This site on a Staphylococcus multidrug transporter poses a mixed chemical problem: its strands and loops set charged side chains beside aromatic and other nonpolar ones. A binder must cover that surface while compensating the polar groups it takes out of water.

Target sequence: MCKSKILLKNIFSEESEVKDLTEEKYNQDYEALTFSFKEETYQSRLAKKTPTKSGYFVTCWTKDEDNYNRPYKIEEFADYLIVAVIDDELNGYFLFPRELLVEKGILASSKYQGKMAFRVYPKWCNQLNKTAGQTQKWQCKYFFEY

Starting minibinder, 63 residues: MNLSDEEIDEAVQAVIFKNLQGIQKLQREGGKEGVKILFKITLAFIQKYYPDMTADELKDFLR

Computed backbone of the complex, before any changes:
């Protein structure tokens, strides 16, 4: 959780307004955190580099009432998801509104089953196949560098 | 009549979700060989559509 906490200090210059910072029970290999900032709720992850491949991997699953893993539903998710990428000197984060996650099928809804993991493609990822390139195109609208 | 890329992705996600729950059920029942087989089958299926998926990444769906 150390890398993510340092990143949050850089993203939120008014650190005193970060409240209820909690390490999540699930997705711990991806430094899962929840917190509030200025009355909005956030979930965050640190994406992992996929060795020998472009892009970065992140998980986002929870459990059903029988303790089986499943995608999040919109009503269970924070207002925003931060997906941080720290790769030597190549650093940045995605700030995804919850509604975008529904639109892109990451959160479960009447239209989509939801996803328990996905890849992110910062603007510095190149030589992507067609599908990854299309994903990068919409994701980078929400990408911020330090 | 062809399915869109989005419709194919949704169907693939549904199969992944079902298989992962099957793996978890087998884990609870002590079916260790069944877990190995279903994991291998699931990874092979995923890699047809998402060739970059690794075994370590698939394990992270479950832990």
């Amino acid at each position: 959780m150390c890398k993510s906490k340092i990143l949050l200090k850089n993203i939120f210059s008014e650190e005193s307004e970060v409240k209820d910072l909690t390490e999540e029970k699930y997705n711990q290999d991806y430094e899962a955190l929840t917190f509030s900032f200025k009355e909005e709720t956030y979930q965050s992850r640190l994406a992992k580099k996929t060795p020998t491949k472009s892009g970065y991997f992140v998980t986002c699953w929870t459990k059903d009432e029988d303790n089986y893993n499943r995608p999040y539903k919109i009503e269970e998710f924070a207002d925003y998801l931060i997906v941080a990428v720290i790769d030597d000197e190549l650093n940045g984060y995605f700030l995804f509104p919850r509604e975008l996650l529904v639109e892109k099928g990451i959160l479960a809804s009447s239209k989509y089953q939801g996803k328990m993991a996905f890849r992110v493609y910062p603007k510095w990822c190149n030589q992507l196949n067609k599908t990854a390139g299309q994903t990068q195109k919409w994701q980078c609208k929400y990408f911020f560098e330090y | 009549m062809n399915l869109s890329d989005e419709e194919i992705d949704e169907a693939v996600q549904a199969v992944i979700f079902k298989n992962l729950q099957g793996i978890q059920k087998l884990q609870r029942e002590g079916g260790k060989e069944g877990v190995k087989i279903l994991f291998k089958i699931t990874l092979a299926f995923i890699q047809k559509y998402y060739p970059d998926m690794t075994a370590d990444e698939l394990k992270d769906f479950l832990r």

Structures and outcomes alike come from computation, not from an assay. Each mutant is built on and compared with the incumbent, the best design so far. Residues belong to the binder unless marked as the target's.

## Mutant 1

Problem: Is predicted binding tighter or looser after M53F?

Solution: Much looser. Loop residue M53 rests against target F57, whereas the mutant cannot be placed reliably. A rigid ring may not fit where flexible methionine does.

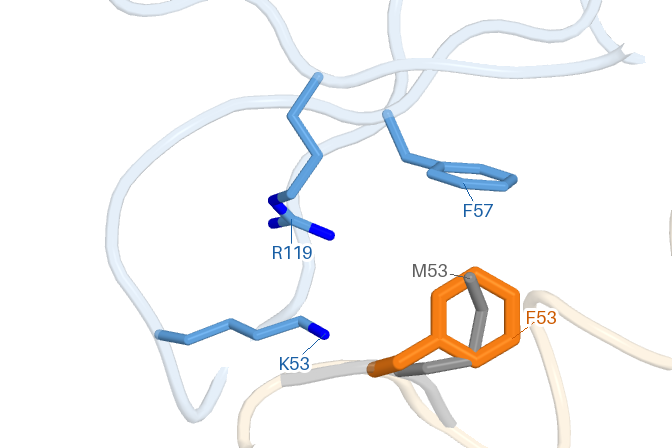
M53F near target K53, F57 and R119, with the old side chain gray, the new orange and target residues blue. Here and below, any dashes link polar atoms that lie close in one sampled model; the description keeps to bonds found in a majority of the models.

## Mutant 2

Problem: How does modelled binding shift, if at all, with E57L?

Solution: Sharply downward. In helix 3, E57 touches target F57, hydrogen-bonds to target T50 and forms a salt bridge with target R119. Leucine can make neither polar bond, which may explain why no dependable pose emerges.

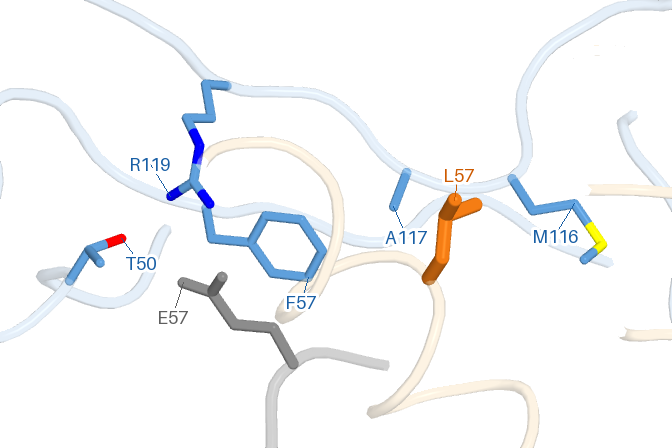
E57L overlaid on the earlier pose, with target T50, F57 and R119.

## Mutant 3

Problem: Does Q13W with K25V improve predicted binding, or is it a liability?

Solution: It is a serious liability. In helix 1, position 13 trades target K115 for target F57, while position 25 stays against target Y68. The binder sits differently, and neither substitution can be blamed alone.

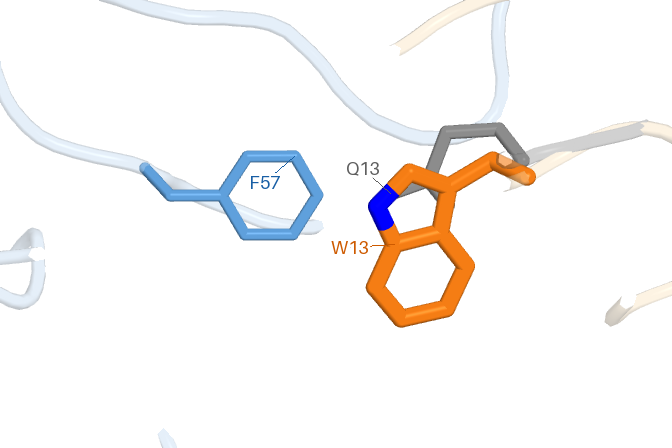
Q13W beside target F57, with the old binder overlaid on the new pose.

## Mutant 4

Problem: Is L20W with R28W expected to bind better or worse than the incumbent?

Solution: Far worse. These helix 1 positions keep their packing, 20 against target M116 and 28 against target N67 and Y68. However, arginine's hydrogen bonds to the backbone of target D66 and N67 vanish, and E6 and M53 lose packing. Bulk apparently cannot compensate.

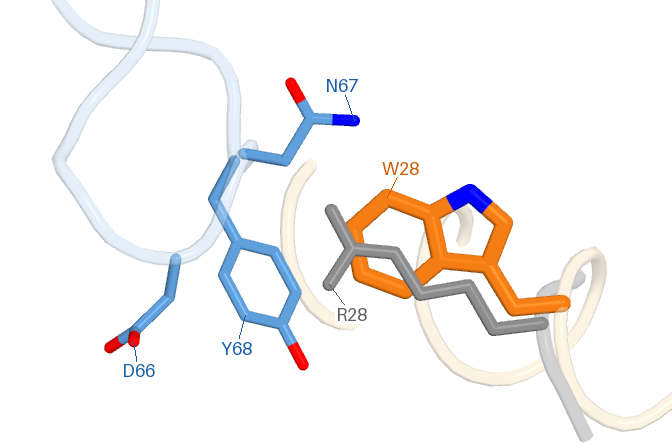
R28W beside target D66, N67 and Y68.

## Mutant 5

Problem: Does D52Q compromise computed binding?

Solution: Yes, severely. Loop residue D52 forms a salt bridge with target K53, and neutral glutamine leaves the binder without a convincing placement. The charge probably matters.

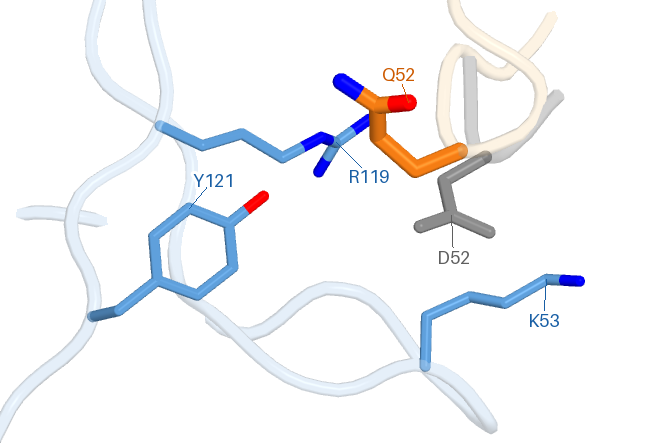
D52Q overlaid on the earlier pose, with target K53, R119 and Y121.

## Mutant 6

Problem: Tighter or looser predicted binding after Q24H?

Solution: Much looser. From helix 1, Q24 lies against target Y68 and hydrogen-bonds to both backbone and side chain of target N69. Histidine gives no reliable pose, perhaps because its ring cannot reproduce the amide's geometry.

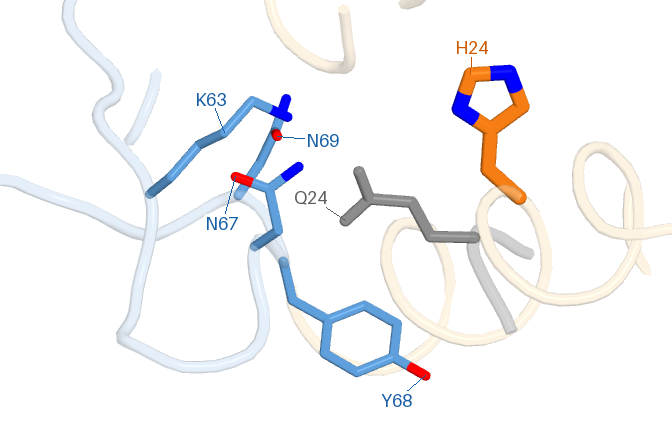
Q24H overlaid on the earlier pose, with target Y68 and N69.

## Mutant 7

Problem: How does modelled binding shift, if at all, with E10N and Q13S?

Solution: Sharply upward, and both pass into the incumbent. In helix 1, E10 hydrogen-bonds to the backbone of target Q113; N10 also reaches that of target K111. Q13 merely leans on target K115, while S13 hydrogen-bonds to it. Elsewhere, A14 meets target Q113, and Q21 bonds to target D64 and N69. Shorter side chains may let the helix settle closer, though this pair does not separate their effects.

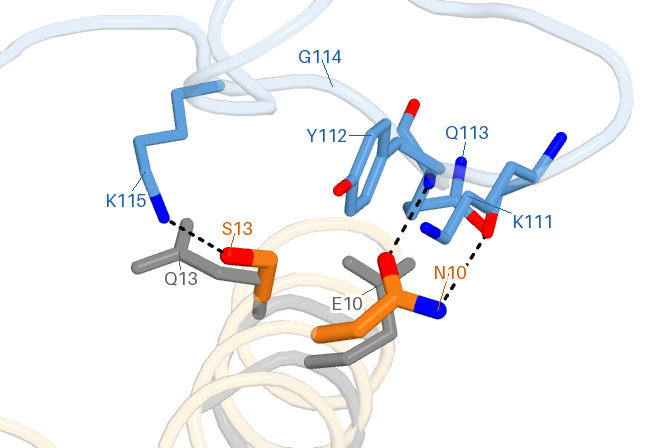
E10N and Q13S beside target K111, Y112, Q113 and K115.

## Mutant 8

Problem: Does E57D improve predicted binding, or is it a liability?

Solution: It is a major liability. D57 still touches target F57 but loses the bonds to target T50 and R119. Aspartate keeps the charge yet, one carbon shorter, apparently lacks the reach.

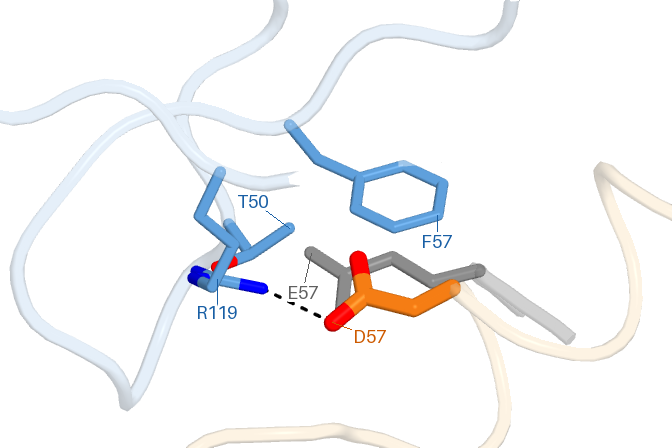
E57D beside target T50, F57 and R119.

## Mutant 9

Problem: Is A14E with P51R expected to bind better or worse?

Solution: Far worse. Position 14 in helix 1 still meets target Q113, and loop position 51, formerly peripheral, gains a backbone hydrogen bond to target K53. Despite gains at F61 and R63, contacts disappear at S13, E57 and D60, suggesting a disturbed fit that cannot be assigned to either substitution.

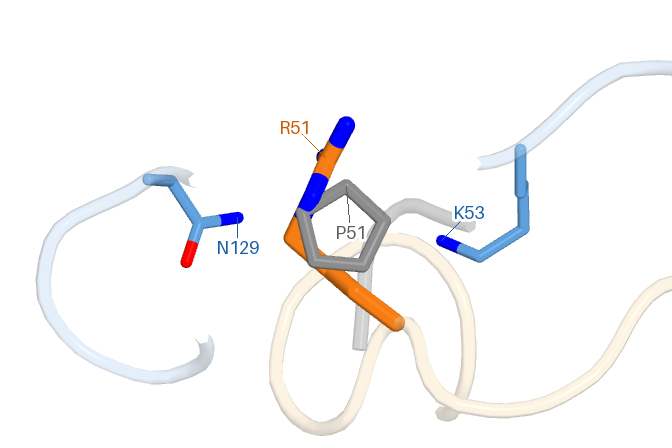
P51R beside target K53 and N129.

## Mutant 10

Problem: Does D60T with L62R compromise computed binding?

Solution: Yes, greatly. In helix 3, D60 pairs with target K48 and hydrogen-bonds to target Y30; threonine retains only packing on that tyrosine. Loop position 62 just grazes target N69 either way. The lost bonds plausibly outweigh relief from repulsion by target D29, although D60T is not isolated.

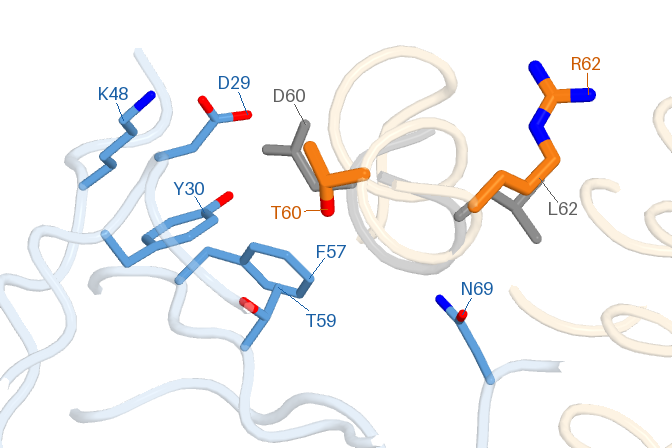
D60T and L62R with target D29, Y30, K48 and N69.

## Mutant 11

Problem: Tighter or looser predicted binding after E57Y?

Solution: Much looser. Tyrosine lies against target F57 and A117 but forfeits the bonds to target T50 and R119. The binder shifts and E6 loses its partners. Aromatic packing seems a poor replacement for glutamate's polar links.

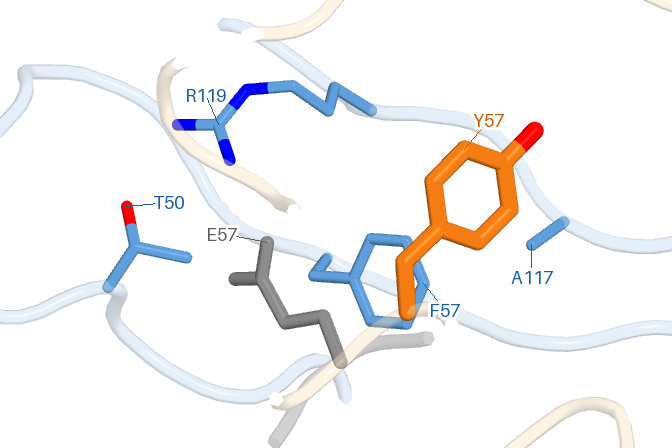
E57Y beside target T50, F57, A117 and R119.

## Mutant 12

Problem: How does modelled binding shift, if at all, with D9Y?

Solution: Steeply downward. D9 in helix 1 forms a salt bridge with target K115. Tyrosine yields no trustworthy pose, possibly through lost charge, added bulk or both.

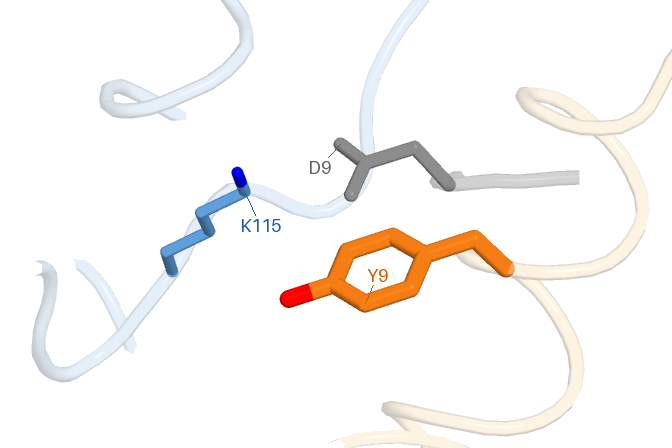
D9Y beside target K115.

## Mutant 13

Problem: Does Q24F with F61I improve predicted binding, or is it a liability?

Solution: It is a large liability. F24 loses glutamine's hold on target Y68 and N69. In helix 3, position 61 keeps target M116 but exchanges target F57 and A117 for target T59 and W61. The binder shifts, and E6 and D9 lose salt bridges. Q24H makes the missing amide a suspect, without clearing isoleucine.

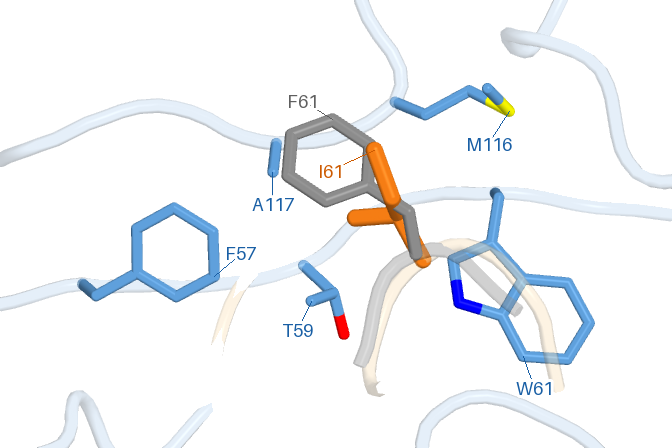
F61I among target F57, T59, W61, M116 and A117.

## Mutant 14

Problem: Is A14G expected to bind better or worse?

Solution: About the same, so A14 stays. Its methyl group rests on target Q113, which glycine hardly reaches. That contact apparently contributes little.

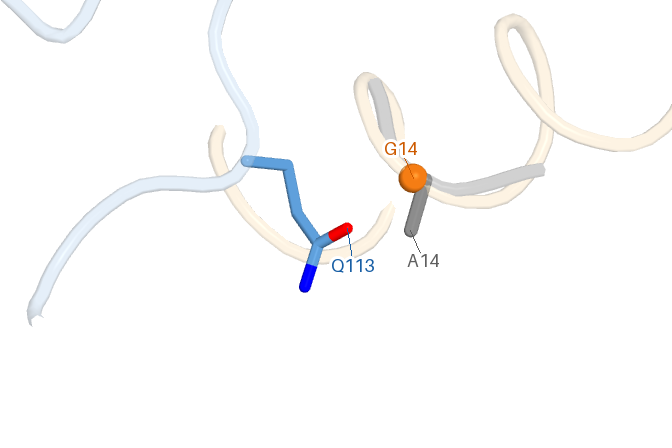
A14G beside target Q113.

## Mutant 15

Problem: Does F61L compromise computed binding?

Solution: No, it is an improvement and joins the incumbent. Leucine keeps the packing against target M116 and A117 and the backbone hydrogen bond to target N69, while trading target F57 for target T59. R63 gains a salt bridge with target D29 and contacts with target W61 and K63. The smaller side chain may help the binder's tail seat itself.

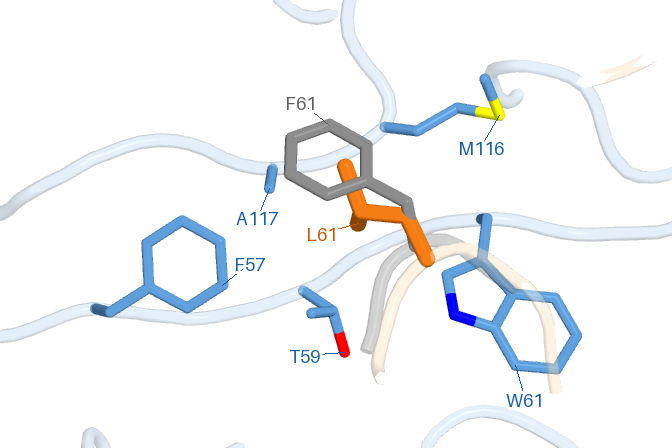
F61L among target F57, T59, W61, M116 and A117.

## Mutant 16

Problem: Tighter or looser predicted binding after S13Q with G31N?

Solution: Neither, really, and the incumbent stands. Q13 touches target Q113 and K115 without serine's hydrogen bond, and loop position 31 has no lasting contact in either form. Q21 loses its contacts at no evident cost, which the structure leaves unexplained.

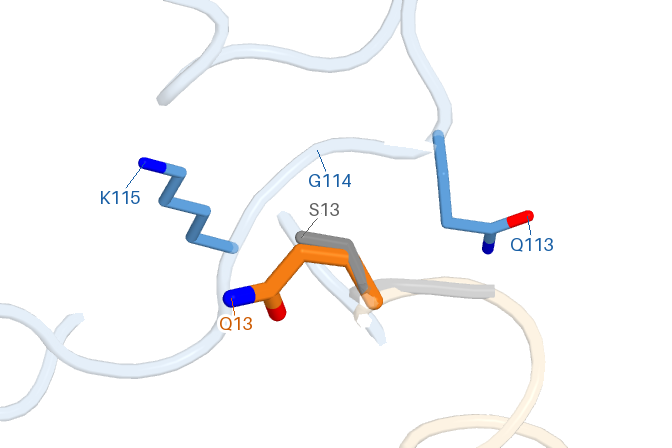
S13Q beside target Q113, G114 and K115.

## Mutant 17

Problem: How does modelled binding shift, if at all, with S13Q alone?

Solution: It does not shift appreciably, so S13 stays. Packing replaces the hydrogen bond to target K115. Since restoring glutamine is tolerated, E10N may account for most of the gain in mutant 7, though it is never tested alone.

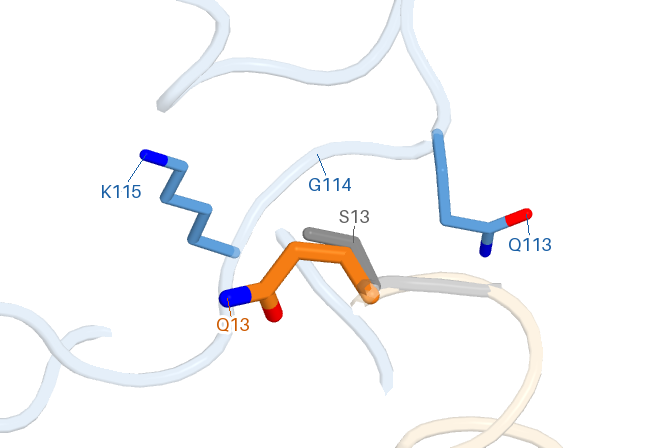
S13Q beside target Q113, G114 and K115.

## Mutant 18

Problem: Does L20F with E57Y improve predicted binding, or is it a liability?

Solution: It is a severe liability, and the incumbent stands. L20 rests against target M116 and E57 bonds to target T50 and R119, but with both replaced the binder finds no credible placement. E57Y already fares badly alone, so the lost glutamate is a likely cause, while the effect of L20F remains unknown.

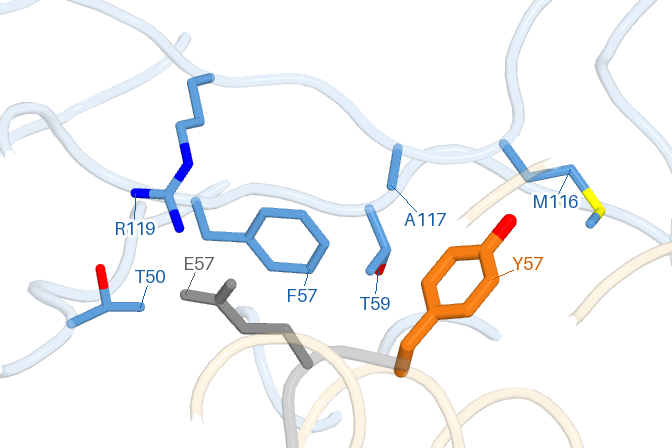
E57Y overlaid on the earlier pose, with target T50, F57, M116, A117 and R119.

## What the predictions favor

The best design carries E10N, Q13S and F61L. It is predicted to bind far better than the start, with a confidently modelled interface.

Final sequence: MNLSDEEIDNAVSAVIFKNLQGIQKLQREGGKEGVKILFKITLAFIQKYYPDMTADELKDLLR

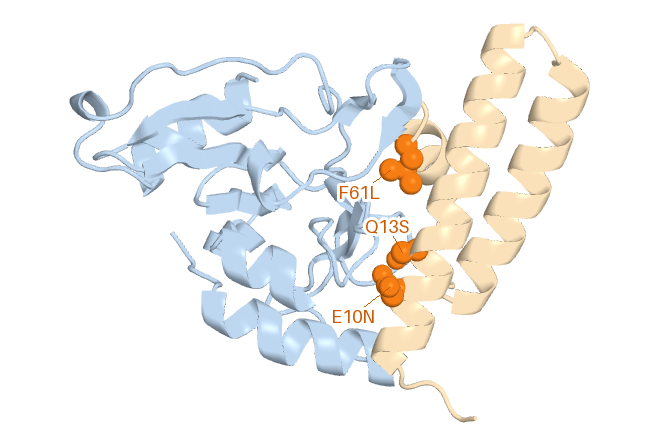
The final complex, with the target pale blue, the binder pale orange and side chains that differ from the start as orange spheres.

The predictions favor acidic side chains facing the target's basic ones: D9, D52, E57 and probably D60, opposite target K115, K53, R119 and K48 respectively. Position 57 appears to need both charge and reach, since leucine, aspartate and tyrosine all fare far worse than glutamate.

They also favor amides along helix 1, with N10 bonding to the target's loop backbone and Q24 to target N69. Moderately sized nonpolar residues suit the greasier patches: M53 against target F57, and L61 against target T59, M116 and A117. Position 13 accepts serine or glutamine, and position 14 alanine or glycine.

Avoid trading polar links for bulk: every mutant that introduces a large aromatic side chain, alone or in a pair, is predicted to bind far worse.